# Substitutions in a minibinder against SigW

The target was the ECF RNA polymerase sigma factor SigW from Planctomycetota.

Target sequence: MNTSDRINDELLVIRAQQGSEQAVTELVERWQHRLWRFAWRMTDDEQAAWDVLQEAWIVMSRTIGQLEVPAAFPAWAYRITSNKARDWIRRRQTRRRADHIYSSSRTEVDPDPVDRIDQFEDLTQALAALPGSDRAILSLYYEDGFSVSQIANILEVAAGTVKSRLHYARRRLRRSLSEVHDE

Starting minibinder sequence: SDDDEELEYFKEKYREMARRAKNADEEEREKLKKEWYKLAKEFFKKFDGTTPAQLEVVDLFLSLWSLLQD

Co-folded model of the target and the binder:
Amino acid sequence: MNTSDRINDELLVIRAQQGSEQAVTELVERWQHRLWRFAWRMTDDEQAAWDVLQEAWIVMSRTIGQLEVPAAFPAWAYRITSNKARDWIRRRQTRRRADHIYSSSRTEVDPDPVDRIDQFEDLTQALAALPGSDRAILSLYYEDGFSVSQIANILEVAAGTVKSRLHYARRRLRRSLSEVHDE
Amino acid sequence: SDDDEELEYFKEKYREMARRAKNADEEEREKLKKEWYKLAKEFFKKFDGTTPAQLEVVDLFLSLWSLLQD
């Protein structure tokens, strides 16, 4: 994101706070893909990600006037989206129990042996086994570039939790690649 | 120091790969995944990834990994 894009987003936020519906529409167009991808990382469901994002934009439209610092819009938008994704996850868990469709919890099936797929896929499989909130931490930090404190705020978790999950990802990478042939 | 120069070599390689990844089609992305693995293995032959300077490189590899997985 270059400086021109950042300044444009801040101006759109100010205009949206003043009641401009067009500014809200432009913010949607500029941020929808990133927020959708984040919601998708959390829900692991394409349709759910769209539903979450729609709910998030309703809340954002209603509450953008309460955002004190326009420059904080990205973290603020991600936080609202995070909250809606967690709501969806809770509703899904309640539905699954009521339906007695608890297909066995994600069995940790050994990923395909490394010699059948390259080692990039091995790391991907290892990190995909993390709970959705832990995967979201990795995406926010490595993909979106948020700081530890921003992630803690977005996900409403302790900064220590964020740090420990980043530490786990670094250890998994090291272990996957440090002269490892399965001995 | 010599370690700082080697660490900058890895950082520069990461930046090069990240630029290629931003507009990569599926074929280039698969090529980049293989290059990512080879570069990461090269790094871990020389370093543990435990000092702060080395962790910066580890974080760059994880950022590139995240970018390449779609």
């Amino acid at each position: 994101m270059n400086t021109s894009d950042r300044i444009n987003d801040e101006l759109l936020v100010i205009r949206a706070q003043q009641g401009s519906e067009q500014a809200v529409t432009e913010l949607v167009e500029r941020w929808q893909h990133r927020l959708w991808r984040f919601a998708w990382r959390m829900t692991d469901d394409e349709q759910a990600a769209w539903d979450v994002l729609q709910e998030a934009w309703i809340v954002m439209s209603r509450t953008i006037g309460q955002l004190e610092v326009p420059a904080a819009f990205p973290a603020w938008a991600y936080r609202i989206t995070s909250n809606k994704a967690r709501d969806w996850i809770r509703r899904r868990q309640t539905r699954r129990r009521a339906d007695h469709i608890y297909s066995s919890s994600r069995t940790e099936v050994d990923p395909d042996p490394v010699d059948r797929i390259d080692q990039f896929e091995d790391l991907t499989q290892a990190l995909a086994a993390l709970p959705g909130s832990d995967r979201a931490i990795l995406s926010l930090y490595y993909e979106d570039g948020f700081s530890v404190s921003q992630i803690a705020n977005i996900l409403e978790v302790a900064a220590g939790t964020v740090k420990s999950r980043l530490h786990y990802a670094r250890r998994r990478l090291r272990r996957s690649l440090s002269e490892v042939h399965d001995e | 120091s010599d370690d700082d120069e080697e660490l900058e070599y890895f950082k520069e390689k990461y930046r090069e790969m990240a630029r290629r990844a931003k507009n990569a089609d599926e074929e280039e992305r698969e090529k980049l995944k293989k290059e990512w693995y080879k570069l990461a293995k090269e790094f871990f032959k020389k370093f543990d990834g435990t000092t702060p300077a080395q962790l910066e490189v580890v974080d760059l590899f994880l950022s590139l990994w995240s970018l390449l997985q779609d």

All structures and binding effects described here were predicted by computation, and none was measured experimentally.

## Step 1: W65Y

Benchmarked against the starting design, the W65Y variant ranked lower for predicted binding. W65, on the binder's third helix, had packed against target F120, L123, T124 and L127 and hydrogen-bonded to T124. The variant could not be placed reliably, so the contacts did not reveal why tyrosine fell short here.

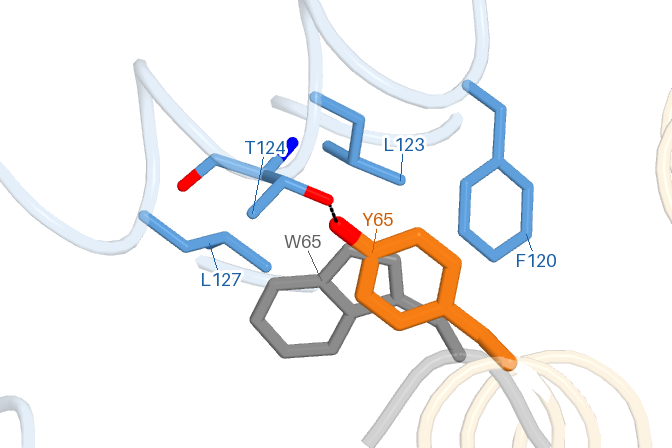
W65Y beside target F120, L123, T124 and L127, with the old side chain gray, the new one orange and target residues blue. Each close-up shows one of several predicted models, with close polar atoms joined by dashes; the description keeps to bonds found in a majority of the models.

## Step 2: K33E+L62I

Modelling suggested that K33E+L62I weakened binding. K33, on the binder's second helix, had touched target F120 and formed a salt bridge with E121, while third-helix L62 lay against target Y142, A169, R170 and L173. No dependable pose emerged. Charge repulsion or altered branching could have been responsible, but the substitutions were not separated.

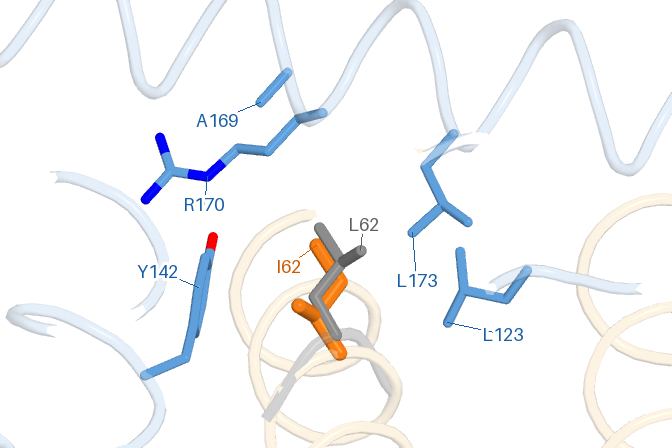
L62I with target L123, Y142, A169, R170 and L173.

## Step 3: S63I

Once S63I was introduced, the design became a weaker predicted binder. The small third-helix serine had rested against target Y142, and the variant's position was uncertain. Isoleucine, which branches close to the backbone, may have fitted poorly beside that ring.

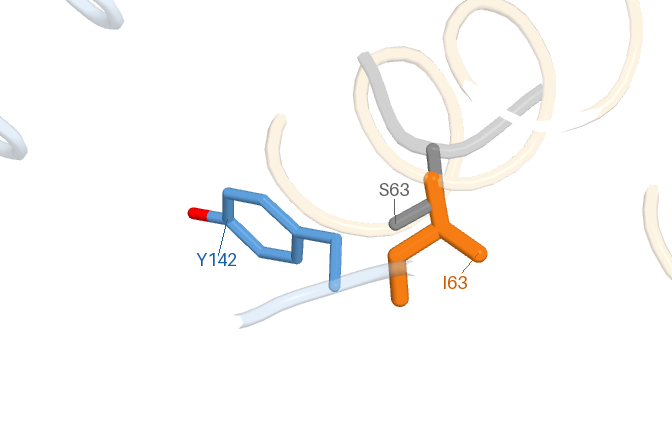
S63I beside target Y142.

## Step 4: L68I

The L68I variant's predicted engagement with the target faded. L68, near the end of the third helix, had packed against target F120, whereas isoleucine yielded no trustworthy arrangement. Since these side chains are isomers, shape or helix preference probably mattered more than hydrophobicity.

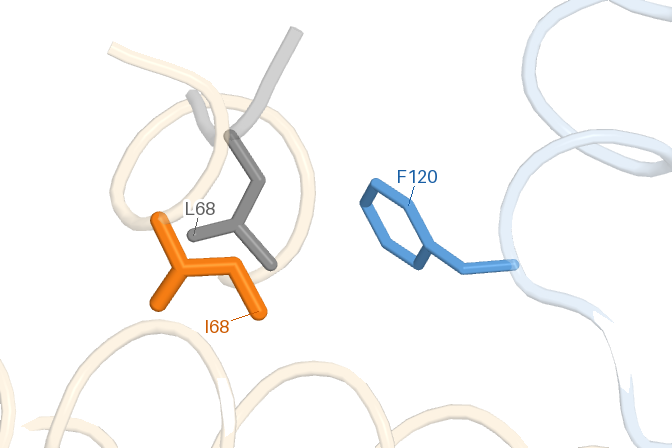
L68I beside target F120.

## Step 5: A40H

The computed outcome of A40H was a loss of engagement. The methyl group of A40, on the second helix, had sat against target L177. The variant lacked a well-defined binding mode, plausibly because a larger, polar ring could not occupy so close a hydrophobic contact.

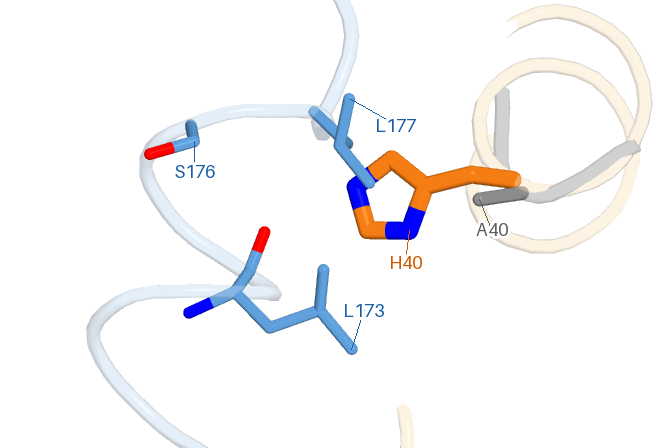
A40H, overlaid on the earlier design's pose, with target L173, S176 and L177.

## Step 6: W36Y

W36Y was predicted to impair binding. The second-helix tryptophan had covered target F120, L123 and L173, and the tyrosine variant could not be positioned with confidence. A smaller ring bearing a hydroxyl may have covered this nonpolar patch less well.

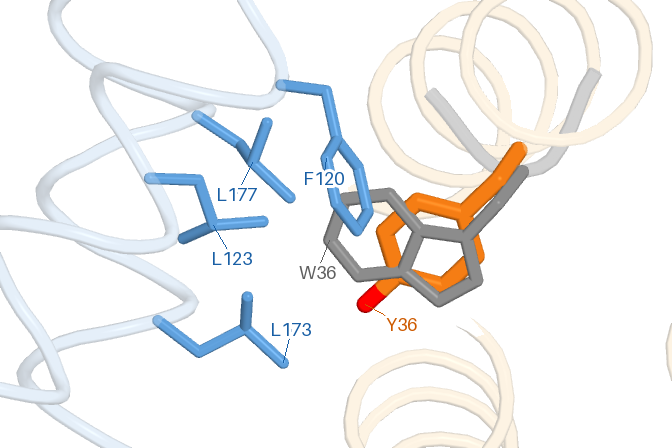
W36Y with target F120, L123, L173 and L177.

## Step 7: V58N

Compared with the working design, still the starting sequence, V58N ranked lower for computed binding. V58, on the third helix, had packed against target R170; the variant's placement remained unresolved. Arginine has a nonpolar stem, which may have favored valine over a polar amide.

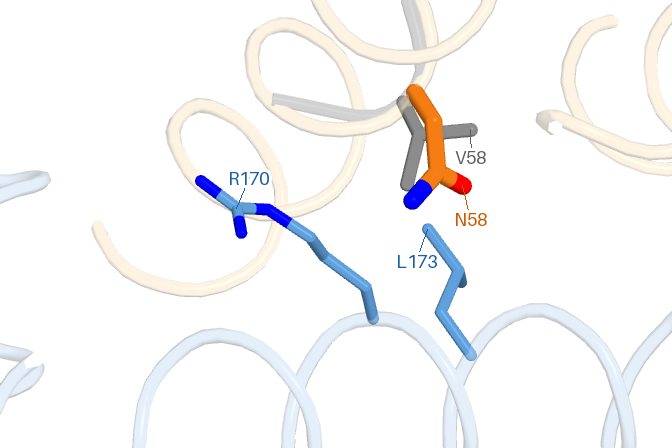
V58N, overlaid on the earlier design's pose, with target R170 and L173.

## Step 8: W65I

The expectation from modelling was that W65I left binding about unchanged. Isoleucine retained target F120 and L123 but gave up L127 and T124, including the hydrogen bond. Elsewhere, binder Y37 reached target D118 and binder F61 reached L173, while binder L62 left A169 and binder E30 approached the like-charged E121. These gains and losses may have balanced, and the substitution was not retained.

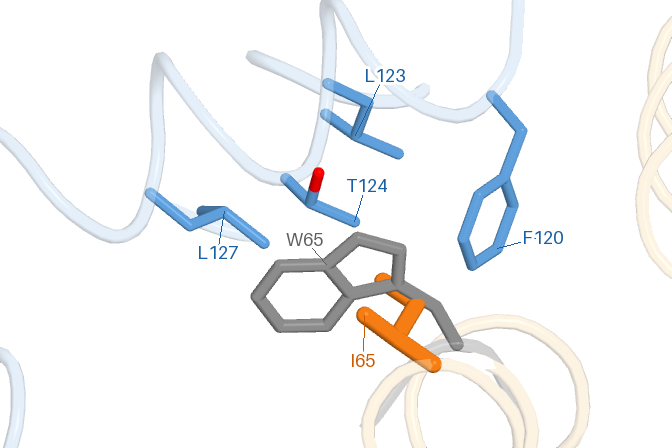
W65I with target F120, L123, T124 and L127.

## Step 9: S66Y

With S66Y in place, the design became a much tighter predicted binder. The third-helix serine had touched only target Y142, whereas tyrosine also packed against L138 and E143. The aromatic ring probably buried surface that serine was too short to reach. This variant became the working design.

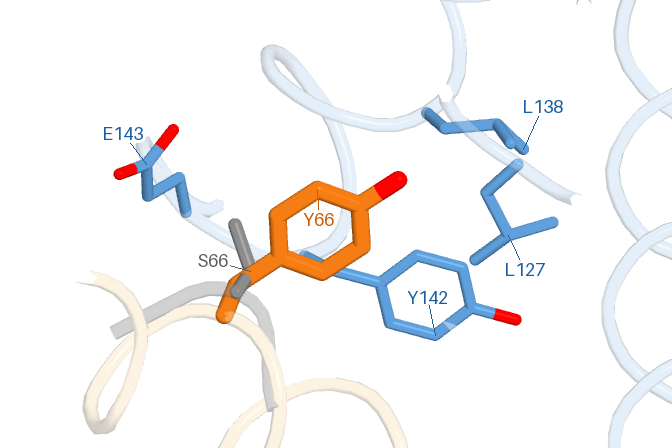
S66Y with target L127, L138, Y142 and E143.

## Step 10: D59I+L62I

Modelled engagement fell sharply in the D59I+L62I variant. D59, on the third helix, had hydrogen-bonded to target Y141 and Y142 and formed a salt bridge with R170, beside the packing supplied by binder L62. No reliable complex was obtained. Isoleucine could not reproduce those polar bonds, although L62I may also have contributed to the loss.

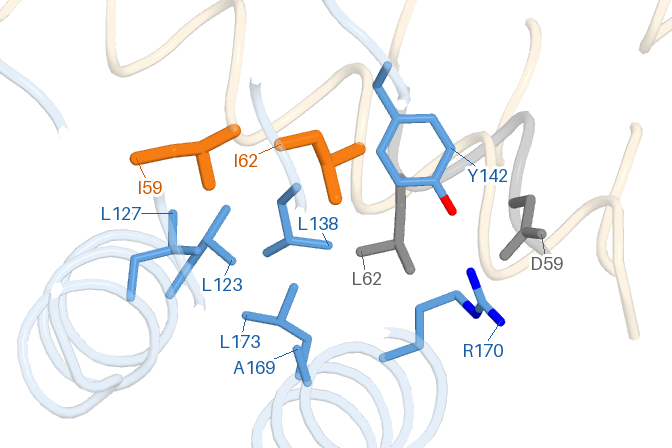
D59I+L62I with target residues including L138, Y142, A169, R170 and L173.

## Step 11: L55I

The predicted outcome of L55I was an improvement in engagement. Leucine at this third-helix position had only grazed target R170, whereas isoleucine packed against it. The different branching apparently brought nonpolar surface closer to the arginine. L55I joined S66Y in the working design.

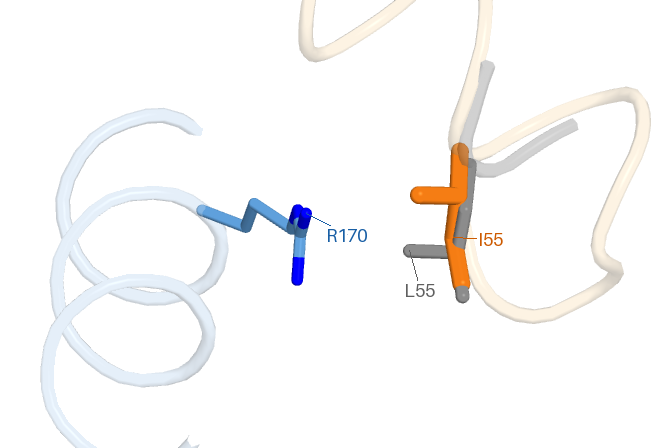
L55I beside target R170.

## Step 12: T50E

T50E did not appreciably move predicted binding. T50, in a binder loop, had made no persistent contact, and glutamate formed a salt bridge with target R174. Competition from water and loop flexibility may have offset the attraction. The threonine was kept.

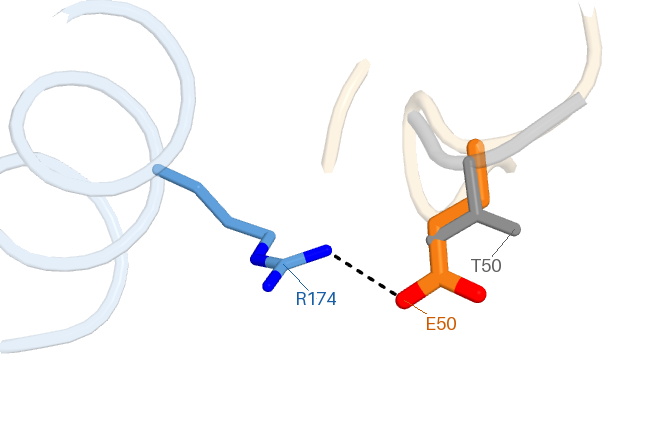
T50E beside target R174.

## Step 13: D59W

Benchmarked against the working design, the D59W variant ranked far lower for predicted binding. It removed the carboxylate that had linked target Y141, Y142 and R170, and no convincing pose remained. With no accompanying substitution, this result implicated position 59 directly, probably through lost polar bonds, excess bulk or both.

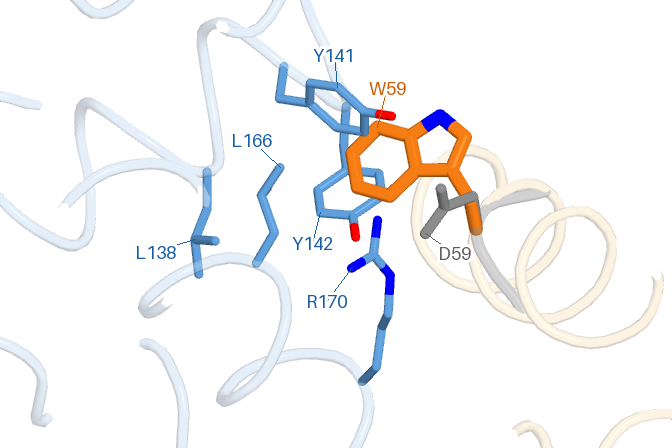
D59W, overlaid on the earlier design's pose, with target L138, Y141, Y142, L166 and R170.

## Step 14: Y37V+W65Y

The calculations suggested that Y37V+W65Y strengthened binding. On the second helix, V37 kept the tyrosine's contacts with target Q119 and L177 and added F120. Y65 preserved the tryptophan's packing and hydrogen-bonded to both the side chain and backbone of target T124, bonds that W65 lacked in the working design. Binder Q69 also gained a hydrogen bond to T124, while binder Y66 lost a contact with target S139.

Both substitutions were carried forward, and neither could be credited alone. Because W65Y had lowered predicted binding in the starting sequence, its effect seemed to depend on the surrounding substitutions.

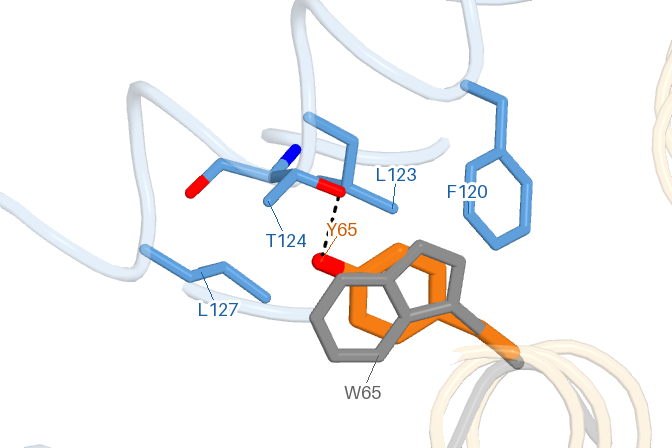
W65Y with target F120, L123, T124 and L127.

## Step 15: K45M

Once K45M was introduced, the design was predicted to bind about as tightly as before. Neither lysine nor methionine at this second-helix position maintained contact with the target, so the added hydrophobicity presumably found no partner. The substitution was set aside.

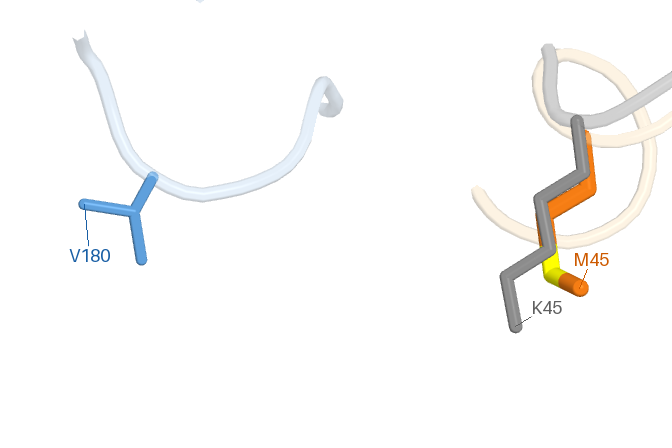
K45M with target V180.

## Step 16: S63E

The S63E variant's computed engagement remained roughly steady. Serine had only brushed target Y142 in the working design, and glutamate packed against it, but a backbone hydrogen bond between binder D48 and target R174 disappeared. These changes may have cancelled, and serine was retained. Unlike isoleucine earlier, glutamate was tolerated, perhaps because it is more flexible.

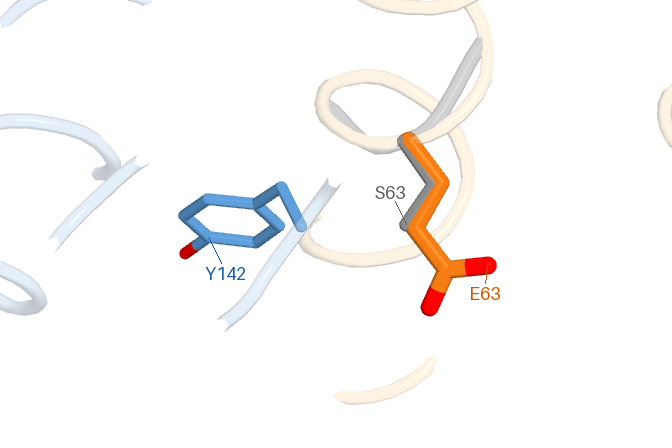
S63E beside target Y142.

## Step 17: A40S

The modelled outcome of A40S was a large loss of engagement. Serine did not sustain the alanine's contact with target L177. Binder W36 also lost target L173 and L177, and binder K41 lost L177, although binder F61 gained it. Together with A40H, this suggested that even a small polar group could unsettle the surrounding packing.

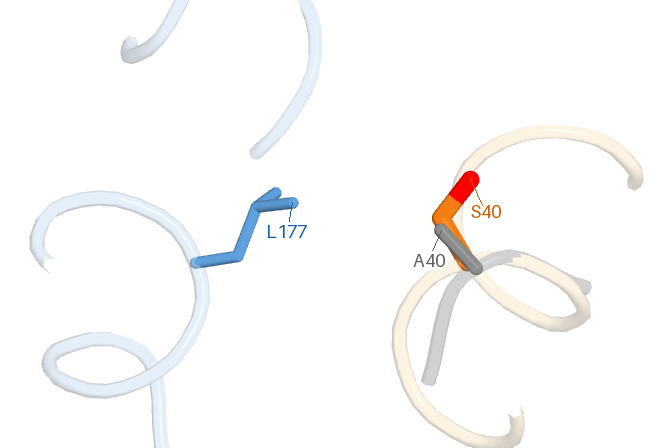
A40S beside target L177.

## Step 18: K45R

K45R made no clear difference to predicted binding. Arginine preserved the positive charge but, like lysine and methionine, formed no lasting contact with the target. Position 45 appeared to lie outside the interface, and lysine was kept.

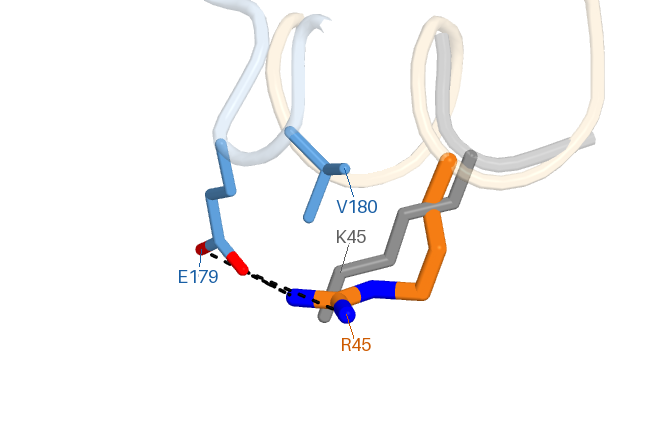
K45R with target E179 and V180.

## The final design

The best design overall carried Y37V+L55I+W65Y+S66Y. It ranked far above the starting sequence for predicted binding, and its interface was modelled with confidence.

Final sequence: SDDDEELEYFKEKYREMARRAKNADEEEREKLKKEWVKLAKEFFKKFDGTTPAQIEVVDLFLSLYYLLQD

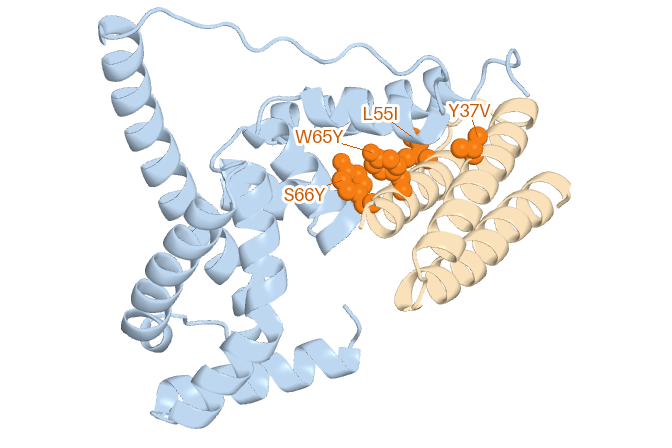
The final complex, with the target pale blue, the binder pale orange and side chains that differ from the start as orange spheres.

## What the predictions favored

The predictions favored broad nonpolar coverage of target F120, L123, L173 and L177. The binder's second helix supplied tryptophan at 36 and a small, nonpolar alanine at 40, supported by V37 and the untested F44. On the third helix, leucine was preferred at 68, and L62 remained central, although it was never varied alone. Tyrosine at 65 offered packing and hydrogen bonds to target T124, but was favored only alongside V37 in a design already carrying I55 and Y66.

Around target Y141, Y142 and R170, the predictions favored aspartate at binder position 59, with nonpolar I55 and V58 against the arginine. The largest computed gain came from an aromatic side chain at 66, where tyrosine spanned target L138, Y142 and E143.

The predictions argued against polar residues at binder positions 40 and 58, hydrophobic replacements for D59, tyrosine at 36, isoleucine at 63 or 68, and the K33E+L62I pair. A new salt bridge from position 50 and changes at 45 brought no clear predicted benefit, whereas the favored substitutions all extended contacts along the existing helical interface.